# Reading a nanobody interface on a RelE/ParE toxin

The target is a bacterial toxin of the RelE/ParE family, part of a type II toxin-antitoxin system. The binder, a 121-residue nanobody, covers a largely helical surface near the toxin's N-terminus, together with neighboring loops and the edge of a strand. This surface mixes hydrophobic side chains with polar and charged ones.

Target sequence: MEWKSSAIRELKSLPKEVVPKITQIVGDLSANPYPHGVKKLSGSEHTFRIREGSYRVVYRITKSSSLIEITRIGHRKDVYVR

Starting nanobody: QVQLVESGGGLVQAGGSLRLSCAASGFDLSDFTIAWYRQAPGKEREWVAAISRRGGYARYADSVKGRFTISRDNAKNTVYLQMNSLKPEDTAVYYCNVNNFGYGFTFKSYWGQGTQVTVSA

Predicted complex (target, then binder):
């Protein structure tokens, strides 16, 4: 599993009480990349979104290596604008 | 102090089996998803398997699926990799890994020192 530098910065900017929860659900993607409630994002075959409360995690799966890359982490309102 | 120690590697003939162990100290493995990686000489480290925090989900690389089984014993603070039907291409140093999860104020990945697995033809 890899992280974009921007996704690490986004995680660090979240409220302190939220960070451990987000980190745990991201870690679980290593064992279960398609958890219950996952959505595939339009415009890409390999980009997915999961939710934890009001927060979203966007990740990509590289099919050739089964590599998971965390690309975005943010509040639903912030991710919705983009 | 967070520490991961791999063991159970060795020399084995093709078709043989080995069981690797990853023992953790300084933290509770039950809070973390654990992964196994391997690195052959002159190659990049590749992901092998991962097991969820409670053991309900396990995922395997295609190259090992059906031959390898990841399991955990949270009471022993240990994760296992049972490797069956071993092939020469499974020869590598095997590492267990816990990714950083914002534990305290640090974001770091924890790795063991590795255990060598050698599969002879």
């Amino acid at each position: 599993m890899e992280w974009k530098s921007s996704a690490i910065r986004e995680l660090k900017s979240l409220p302190k009480e939220v960070v451990p929860k987000i980190t745990q659900i991201v870690g679980d993607l290593s064992a279960n990349p398609y958890p219950h409630g996952v959505k595939k994002l339009s415009g890409s075959e390999h980009t997915f979104r999961i939710r934890e409360g009001s927060y979203r995690v966007v990740y990509r799966i590289t099919k050739s290596s089964s590599l998971i890359e965390i690309t975005r982490i943010g509040h639903r309102k912030d991710v919705y604008v983009r | 102090q967070v520490q991961l120690v791999e063991s159970g590697g060795g020399l084995v003939q093709a078709g043989g089996s080995l069981r690797l162990s990853c023992a953790a100290s300084g933290f509770d493995l039950s809070d973390f998803t654990i992964a196994w990686y391997r690195q052959a000489p002159g190659k990049e480290r590749e992901w092998v398997a991962a097991i969820s925090r409670r053991g309900g989900y396990a995922r395997y690389a295609d190259s090992v699926k059906g031959r390898f089984t990841i399991s955990r014993d949270n009471a022993k603070n240990t994760v296992y990799l049972q490797m069956n039907s071993l092939k020469p291409e499974d020869t590598a140093v095997y590492y267990c890994n816990v990714n950083n999860f914002g534990y305290g104020f640090t974001f770091k990945s924890y790795w063991g020192q590795g255990t060598q697995v050698t599969v002879s033809a």

All structures and effects on binding here are computational judgments, drawn from how a model rates each predicted interface, and none is measured. Residues are numbered sequentially along each chain, not by an antibody scheme. Every swap is in the nanobody, and toxin residues are marked as the target's. Each variant is built on and compared with the baseline, the best design up to that point.

## 1. F101G

F101, in CDR3, packs against target T23 and hydrogen bonds to it through its own backbone. What happens when the side chain is removed?

Prediction: The modelled interface is about as good as before, and the baseline stays. The pose shifts, leaving G101 only grazing target W3, T23, V26 and G27. The salt bridge from binder R53 to target D28 is among the losses, while binder N99 gains a hydrogen bond to target S30. Such gains may offset the losses.

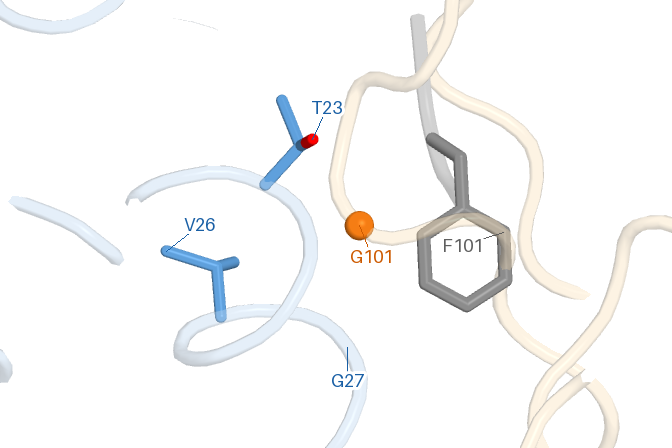
F101G near target T23, V26 and G27, with the old side chain in gray, the new residue in orange and target residues in blue. Dashes in these pictures mark polar contacts in a single prediction; the text counts only contacts that most of the models share.

## 2. A50D and I51T

In CDR2, A50 packs against target S30 and A31, while I51 only brushes target A31. How do two more polar residues fare here?

Prediction: The pair is computed to be unfavorable and is dropped. No reliable pose emerges. Burying a charge at position 50 could be costly, as could losing hydrophobic bulk at 51, but this variant cannot separate the two.

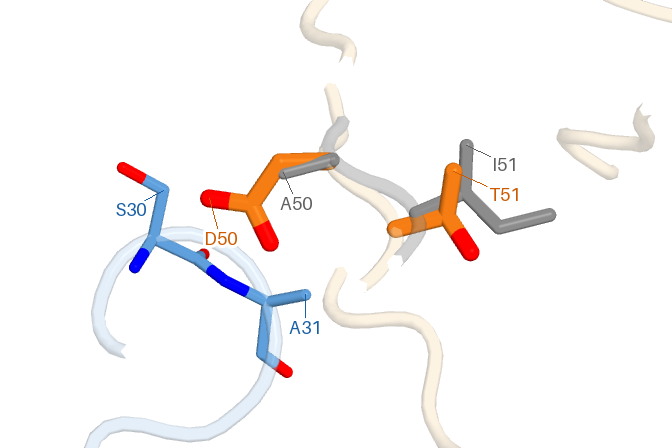
A50D and I51T beside target S30 and A31, overlaid on the baseline pose.

## 3. F101L

Can leucine stand in for F101, with its packing and backbone hydrogen bond to target T23?

Prediction: Binding is predicted to be essentially unchanged, so the baseline stands. L101 keeps the backbone bond and packs against target W3 instead. With glycine also tolerated, the ring seems dispensable at this stage.

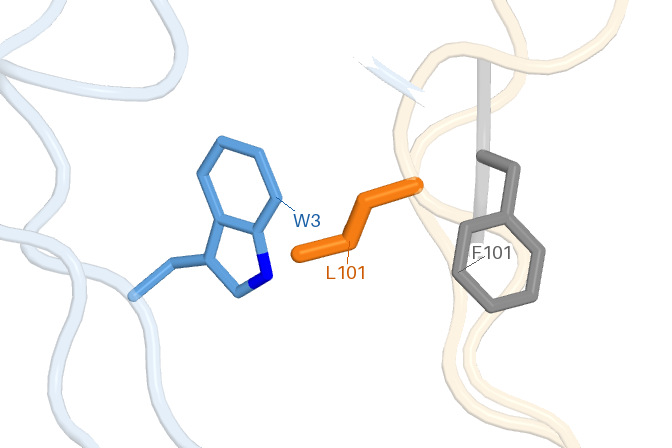
F101L next to target W3.

## 4. I51N

I51 makes only glancing contact with target A31. What does asparagine do here on its own?

Prediction: The swap is predicted to destabilize the complex, and the pose becomes uncertain. It is not kept. So faint a contact does not explain the result. This isoleucine usually faces the nanobody's core, so a polar replacement may unsettle CDR2, which would also fit the variant containing I51T.

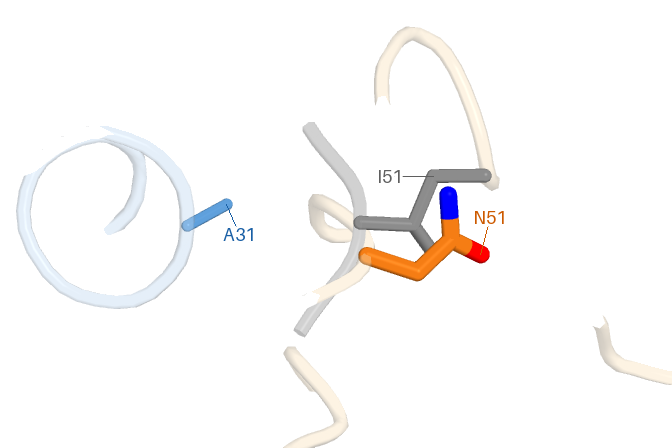
I51N near target A31.

## 5. A50H, F101L and G102S

A50 sits against target S30 and A31. In CDR3, F101 contacts target T23 and G102 just reaches target V19. What follows from swapping all three?

Prediction: The modelled interface deteriorates, with no dependable pose, and the baseline is retained. F101L was neutral alone, which points toward the other swaps or the combination. Histidine may be too bulky for position 50, though that is not tested separately.

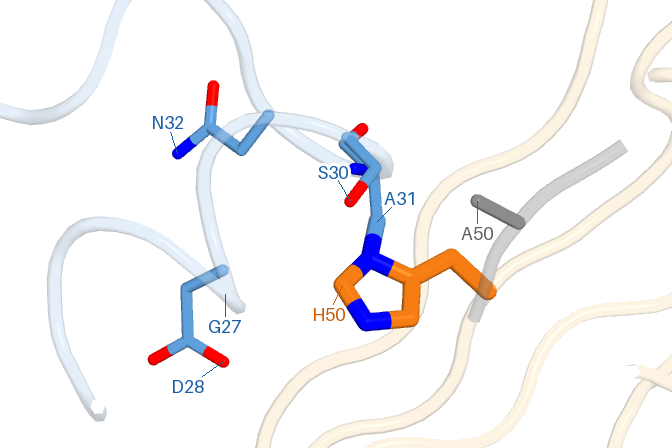
A50H among target G27, D28, S30, A31 and N32.

## 6. D31Y, A50N and G102V

D31, in CDR1, lightly touches target Q24, as G102 does target V19. A50 packs against target S30 and A31. How does the complex respond to three larger residues?

Prediction: The set is computed to be neutral and is not adopted. Y31 packs on target Q24 and V102 on target T23. N50 keeps alanine's contacts and adds a hydrogen bond to the backbone of target S30, so position 50 can accept a modest, uncharged polar group. Framework residues Y37 and W47 lose their contacts with target M1 and S66, perhaps cancelling the gains.

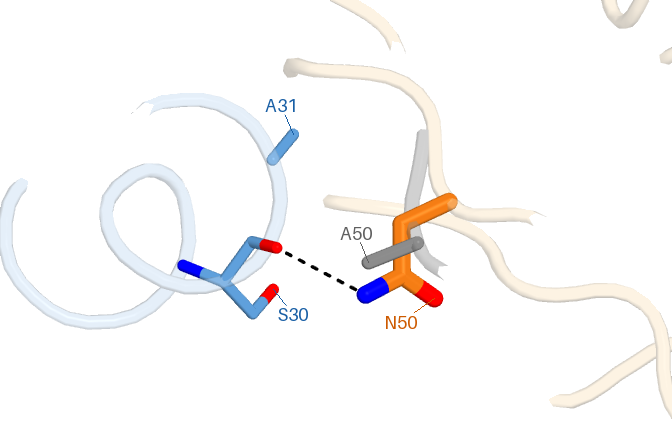
A50N beside target S30 and A31.

## 7. R53H

R53, in CDR2, forms a salt bridge with target D28, and both packs on and hydrogen bonds to target Q24. What does histidine make of this site?

Prediction: R53H is predicted to improve binding and enters the baseline. H53 packs against target Q24 and D28, and hydrogen bonds to D28 through both side chain and backbone. A compact ring with short-range bonds probably suits this spot better than a long, flexible arginine, whose exposed salt bridge may be worth little.

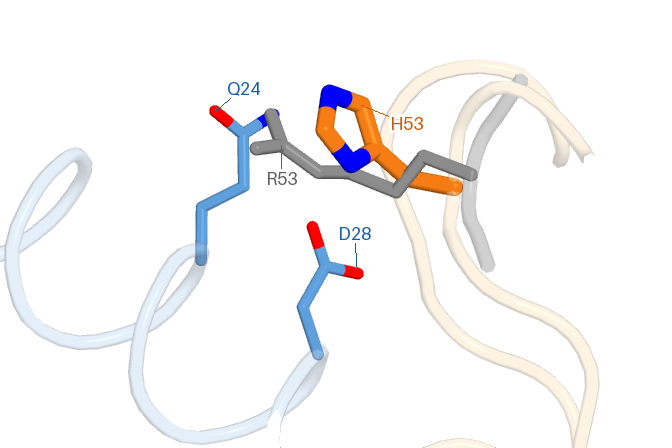
R53H with target Q24 and D28.

## 8. Y57A

Y57, in CDR2, lies against target A31 and N32. What is the effect of trimming it to alanine?

Prediction: The modelled interface deteriorates sharply, and tyrosine stays. The variant cannot be placed with confidence. This baseline appears to depend on the ring's cover of target A31 and N32, at the end of the helix.

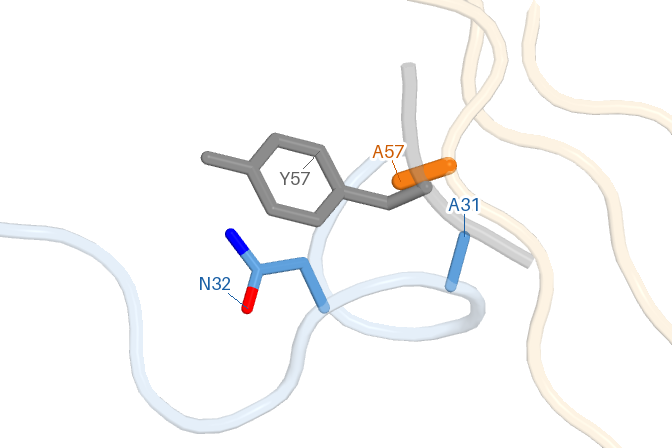
Y57A near target A31 and N32, overlaid on the baseline pose.

## 9. F107I

In the current baseline, F107 of CDR3 packs against target I8, L11 and K12. How does isoleucine compare?

Prediction: The complex is predicted to be about equally stable, and F107 remains. I107 packs only on target L11. A smaller hydrophobic contact seems sufficient at this patch.

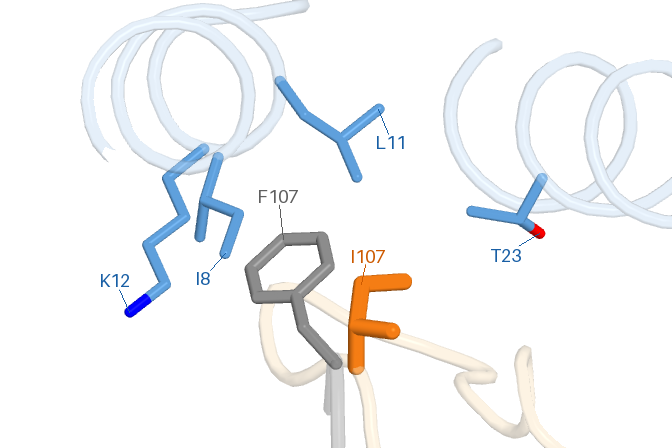
F107I near target I8, L11, K12 and T23.

## 10. D31S, F32Y and N99E

D31 now hydrogen bonds to target Q24 through its own backbone. Neither F32 in CDR1 nor N99 in CDR3 has a consistent contact with the target. What do these three swaps bring?

Prediction: Together they are predicted to stabilize the complex, and all three are carried forward. E99 packs on target S30 and hydrogen bonds to it, while S31 only skims target Q24 and Y32 still has no lasting contact. Binder R59 gains a bond to the backbone of target S66, and F107 loses its packing on target L11. Glutamate's longer reach is a plausible cause, but no swap is isolated.

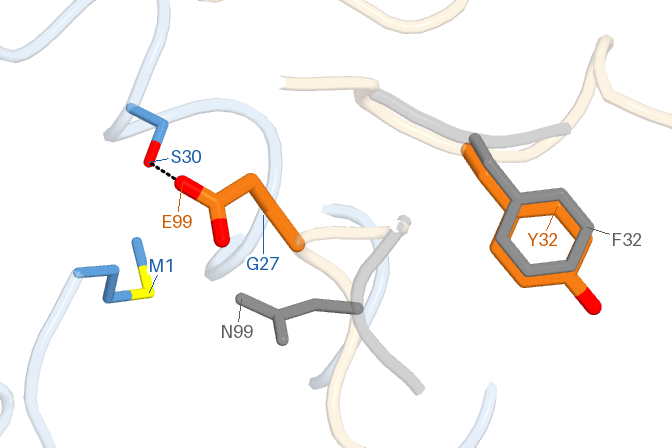
N99E and F32Y, with target M1, G27 and S30.

## 11. N100G and G102I

In CDR3, N100 packs on target T23 and hydrogen bonds to its backbone. G102 has only marginal contact with target L11 and T23. What if the glycine moves two places earlier and isoleucine takes its old spot?

Prediction: The modelled interface improves, giving a new baseline. G100 merely grazes target M1 and W3, and I102 has no steady partner. The gains lie with their neighbors: F101 packs on target T23 and F105 on target V19, although binder T33 loses a bond to the backbone of target G27. The pair probably reshapes the loop so that its aromatic rings sit better.

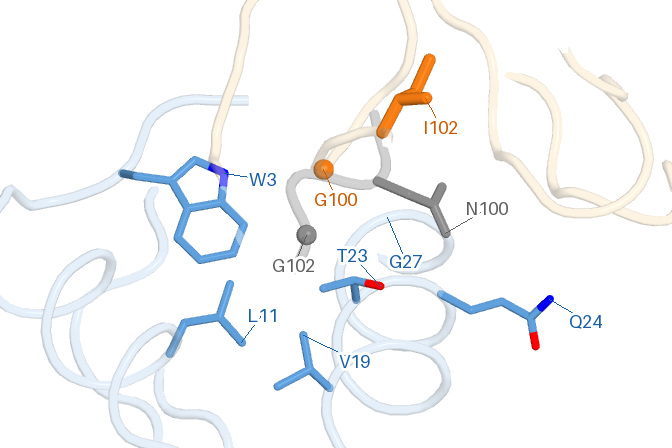
N100G and G102I, with target W3, L11, V19, T23, Q24 and G27.

## 12. S52N, Y57D and F105N

S52, in CDR2, is in faint contact with target D28 and A31. Y57 packs on target A31 and N32, and F105 on target V19. How does a more polar trio perform?

Prediction: The combination is predicted to impair binding and is set aside. N52 packs on target D28, and D57 keeps tyrosine's partners while adding a hydrogen bond to target N32. However, N105 leaves target V19 and only brushes target K12, E99 loses target S30, and F101 moves from target T23 to K12. The disturbance around CDR3 may outweigh the new CDR2 contacts.

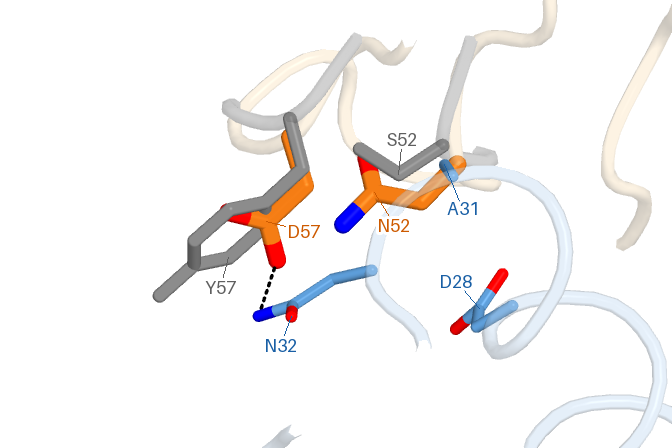
Y57D and S52N beside target D28, A31 and N32.

## 13. Y57Q and R59D

Y57 covers target A31 and N32. Nearby in CDR2, R59 packs on target A31 and P33 and hydrogen bonds to the backbones of target S30 and S66. What comes of glutamine and aspartate here?

Prediction: The pair is computed to be strongly unfavorable, yields no trustworthy pose and is discarded. Aspartate lacks arginine's reach and cannot donate hydrogen bonds to backbone carbonyls. That makes R59D the likelier cause, though Y57Q may contribute.

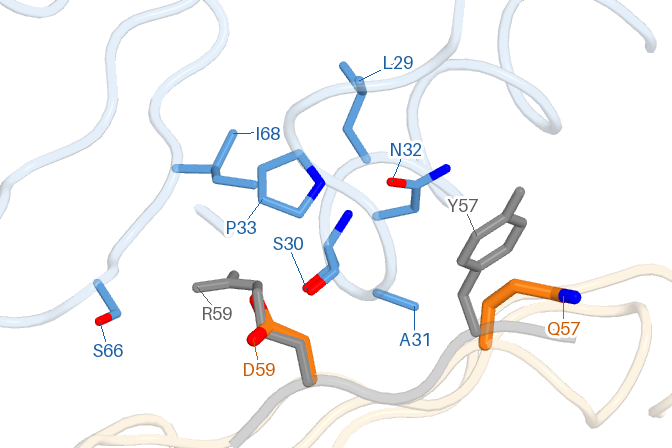
R59D and Y57Q near target S30, A31, N32, P33 and S66, overlaid on the baseline pose.

## 14. G100E and F105L

G100 lies just within reach of target M1 and W3, and F105 rests on target V19. How does CDR3 take glutamate and leucine?

Prediction: These swaps are predicted to destabilize the complex severely, leaving the pose unresolved, so the baseline holds. Glutamate may crowd the loop or place a charge against hydrophobic residues. Leucine may also be a poor substitute for the ring, and the two effects cannot be told apart.

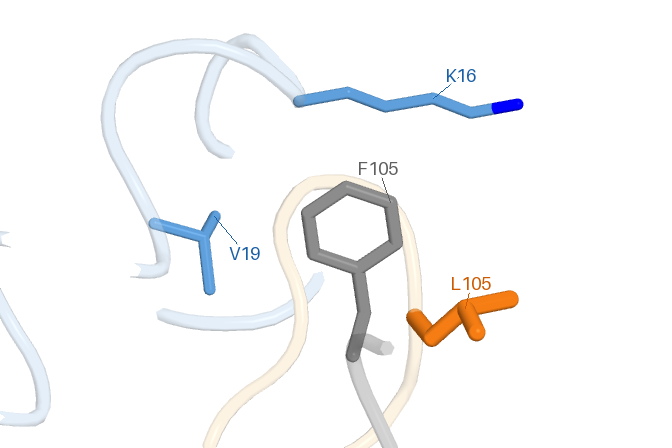
F105L near target K16 and V19, overlaid on the baseline pose.

## 15. T33A

T33, in CDR1, packs on target G27 and hydrogen bonds to both the side chain and backbone of target D28. What happens without its hydroxyl group?

Prediction: The swap is computed to be favorable and joins the baseline. A33 keeps the packing on target G27 and gives up both bonds, so contacts alone do not explain the gain. A smaller residue may let the helix settle closer at its glycine, while H53 still supplies a partner for target D28.

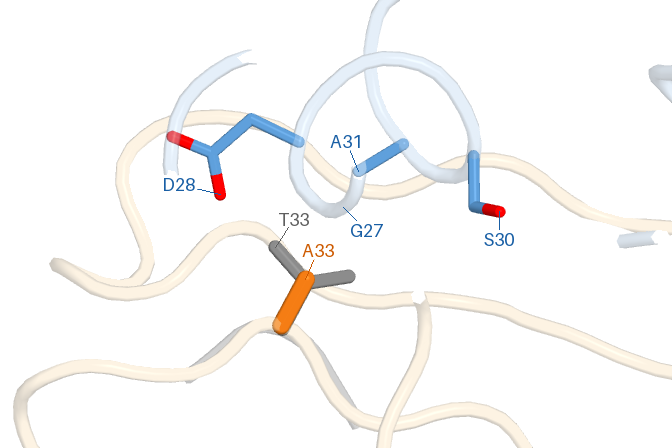
T33A facing target G27, D28, S30 and A31.

## 16. Y57A

Y57 still packs on target A31 and N32, but the baseline has changed since variant 8. What does alanine do in this setting?

Prediction: This time the modelled interface hardly changes in quality, and the baseline keeps Y57. A57 retains packing on target A31 alone. The swaps adopted in between probably hold the pose well enough that it no longer depends on the ring.

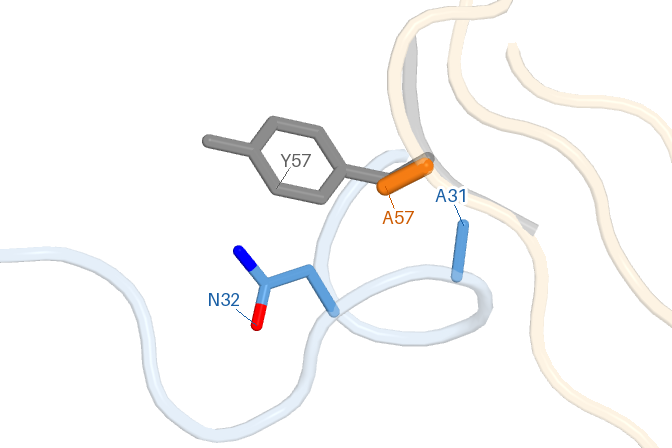
Y57A beside target A31 and N32.

## The resulting design

The best design overall comes from variant 15 and carries D31S, F32Y, T33A, R53H, N99E, N100G and G102I. Its modelled interface is confidently placed and greatly improved over the start.

Final nanobody: QVQLVESGGGLVQAGGSLRLSCAASGFDLSSYAIAWYRQAPGKEREWVAAISHRGGYARYADSVKGRFTISRDNAKNTVYLQMNSLKPEDTAVYYCNVEGFIYGFTFKSYWGQGTQVTVSA

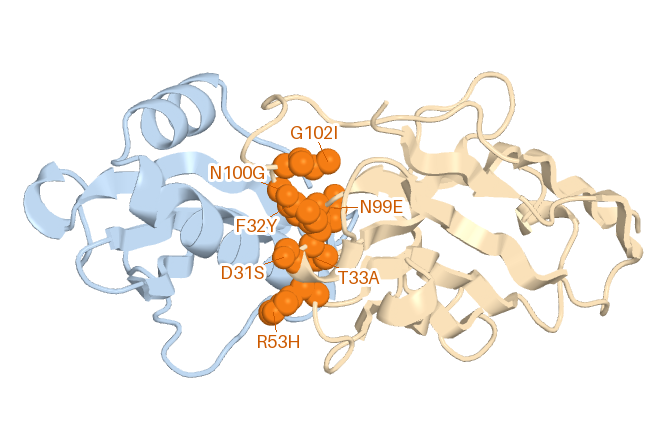
The whole final complex, with the target in pale blue, the binder in pale orange and side chains that differ from the start as orange spheres.

## What this target wants from a binder

The predictions favor a close fit along the target helix from Q24 to A31. Binder position 33 does better with a small side chain facing target G27, and position 53 with a compact hydrogen-bonding ring at target Q24 and D28. A50 packs on target S30 and A31. Two long polar side chains appear to secure this region: E99 bonds to target S30 and the M1 backbone, and R59 to the backbones of target S30 and S66. Neither is tested alone.

CDR3 supplies hydrophobic cover. In the final model, F101 packs on target W3, I8 and L11, Y103 on target P20, and F107 on target L11 and K12. Leucine at 101 and isoleucine at 107 are tolerated in earlier baselines, and glycine at 100 is favored together with isoleucine at 102.

The predictions argue against a polar residue at 51. With less certainty, because the swaps come in groups, they disfavor aspartate or histidine at 50, acidic residues at 59 or 100, and replacing F105. Tyrosine is the safer choice at 57, though it matters less once the rest of the interface improves. Overall, they favor side chains that fit the surface over ones that simply add hydrogen bonds.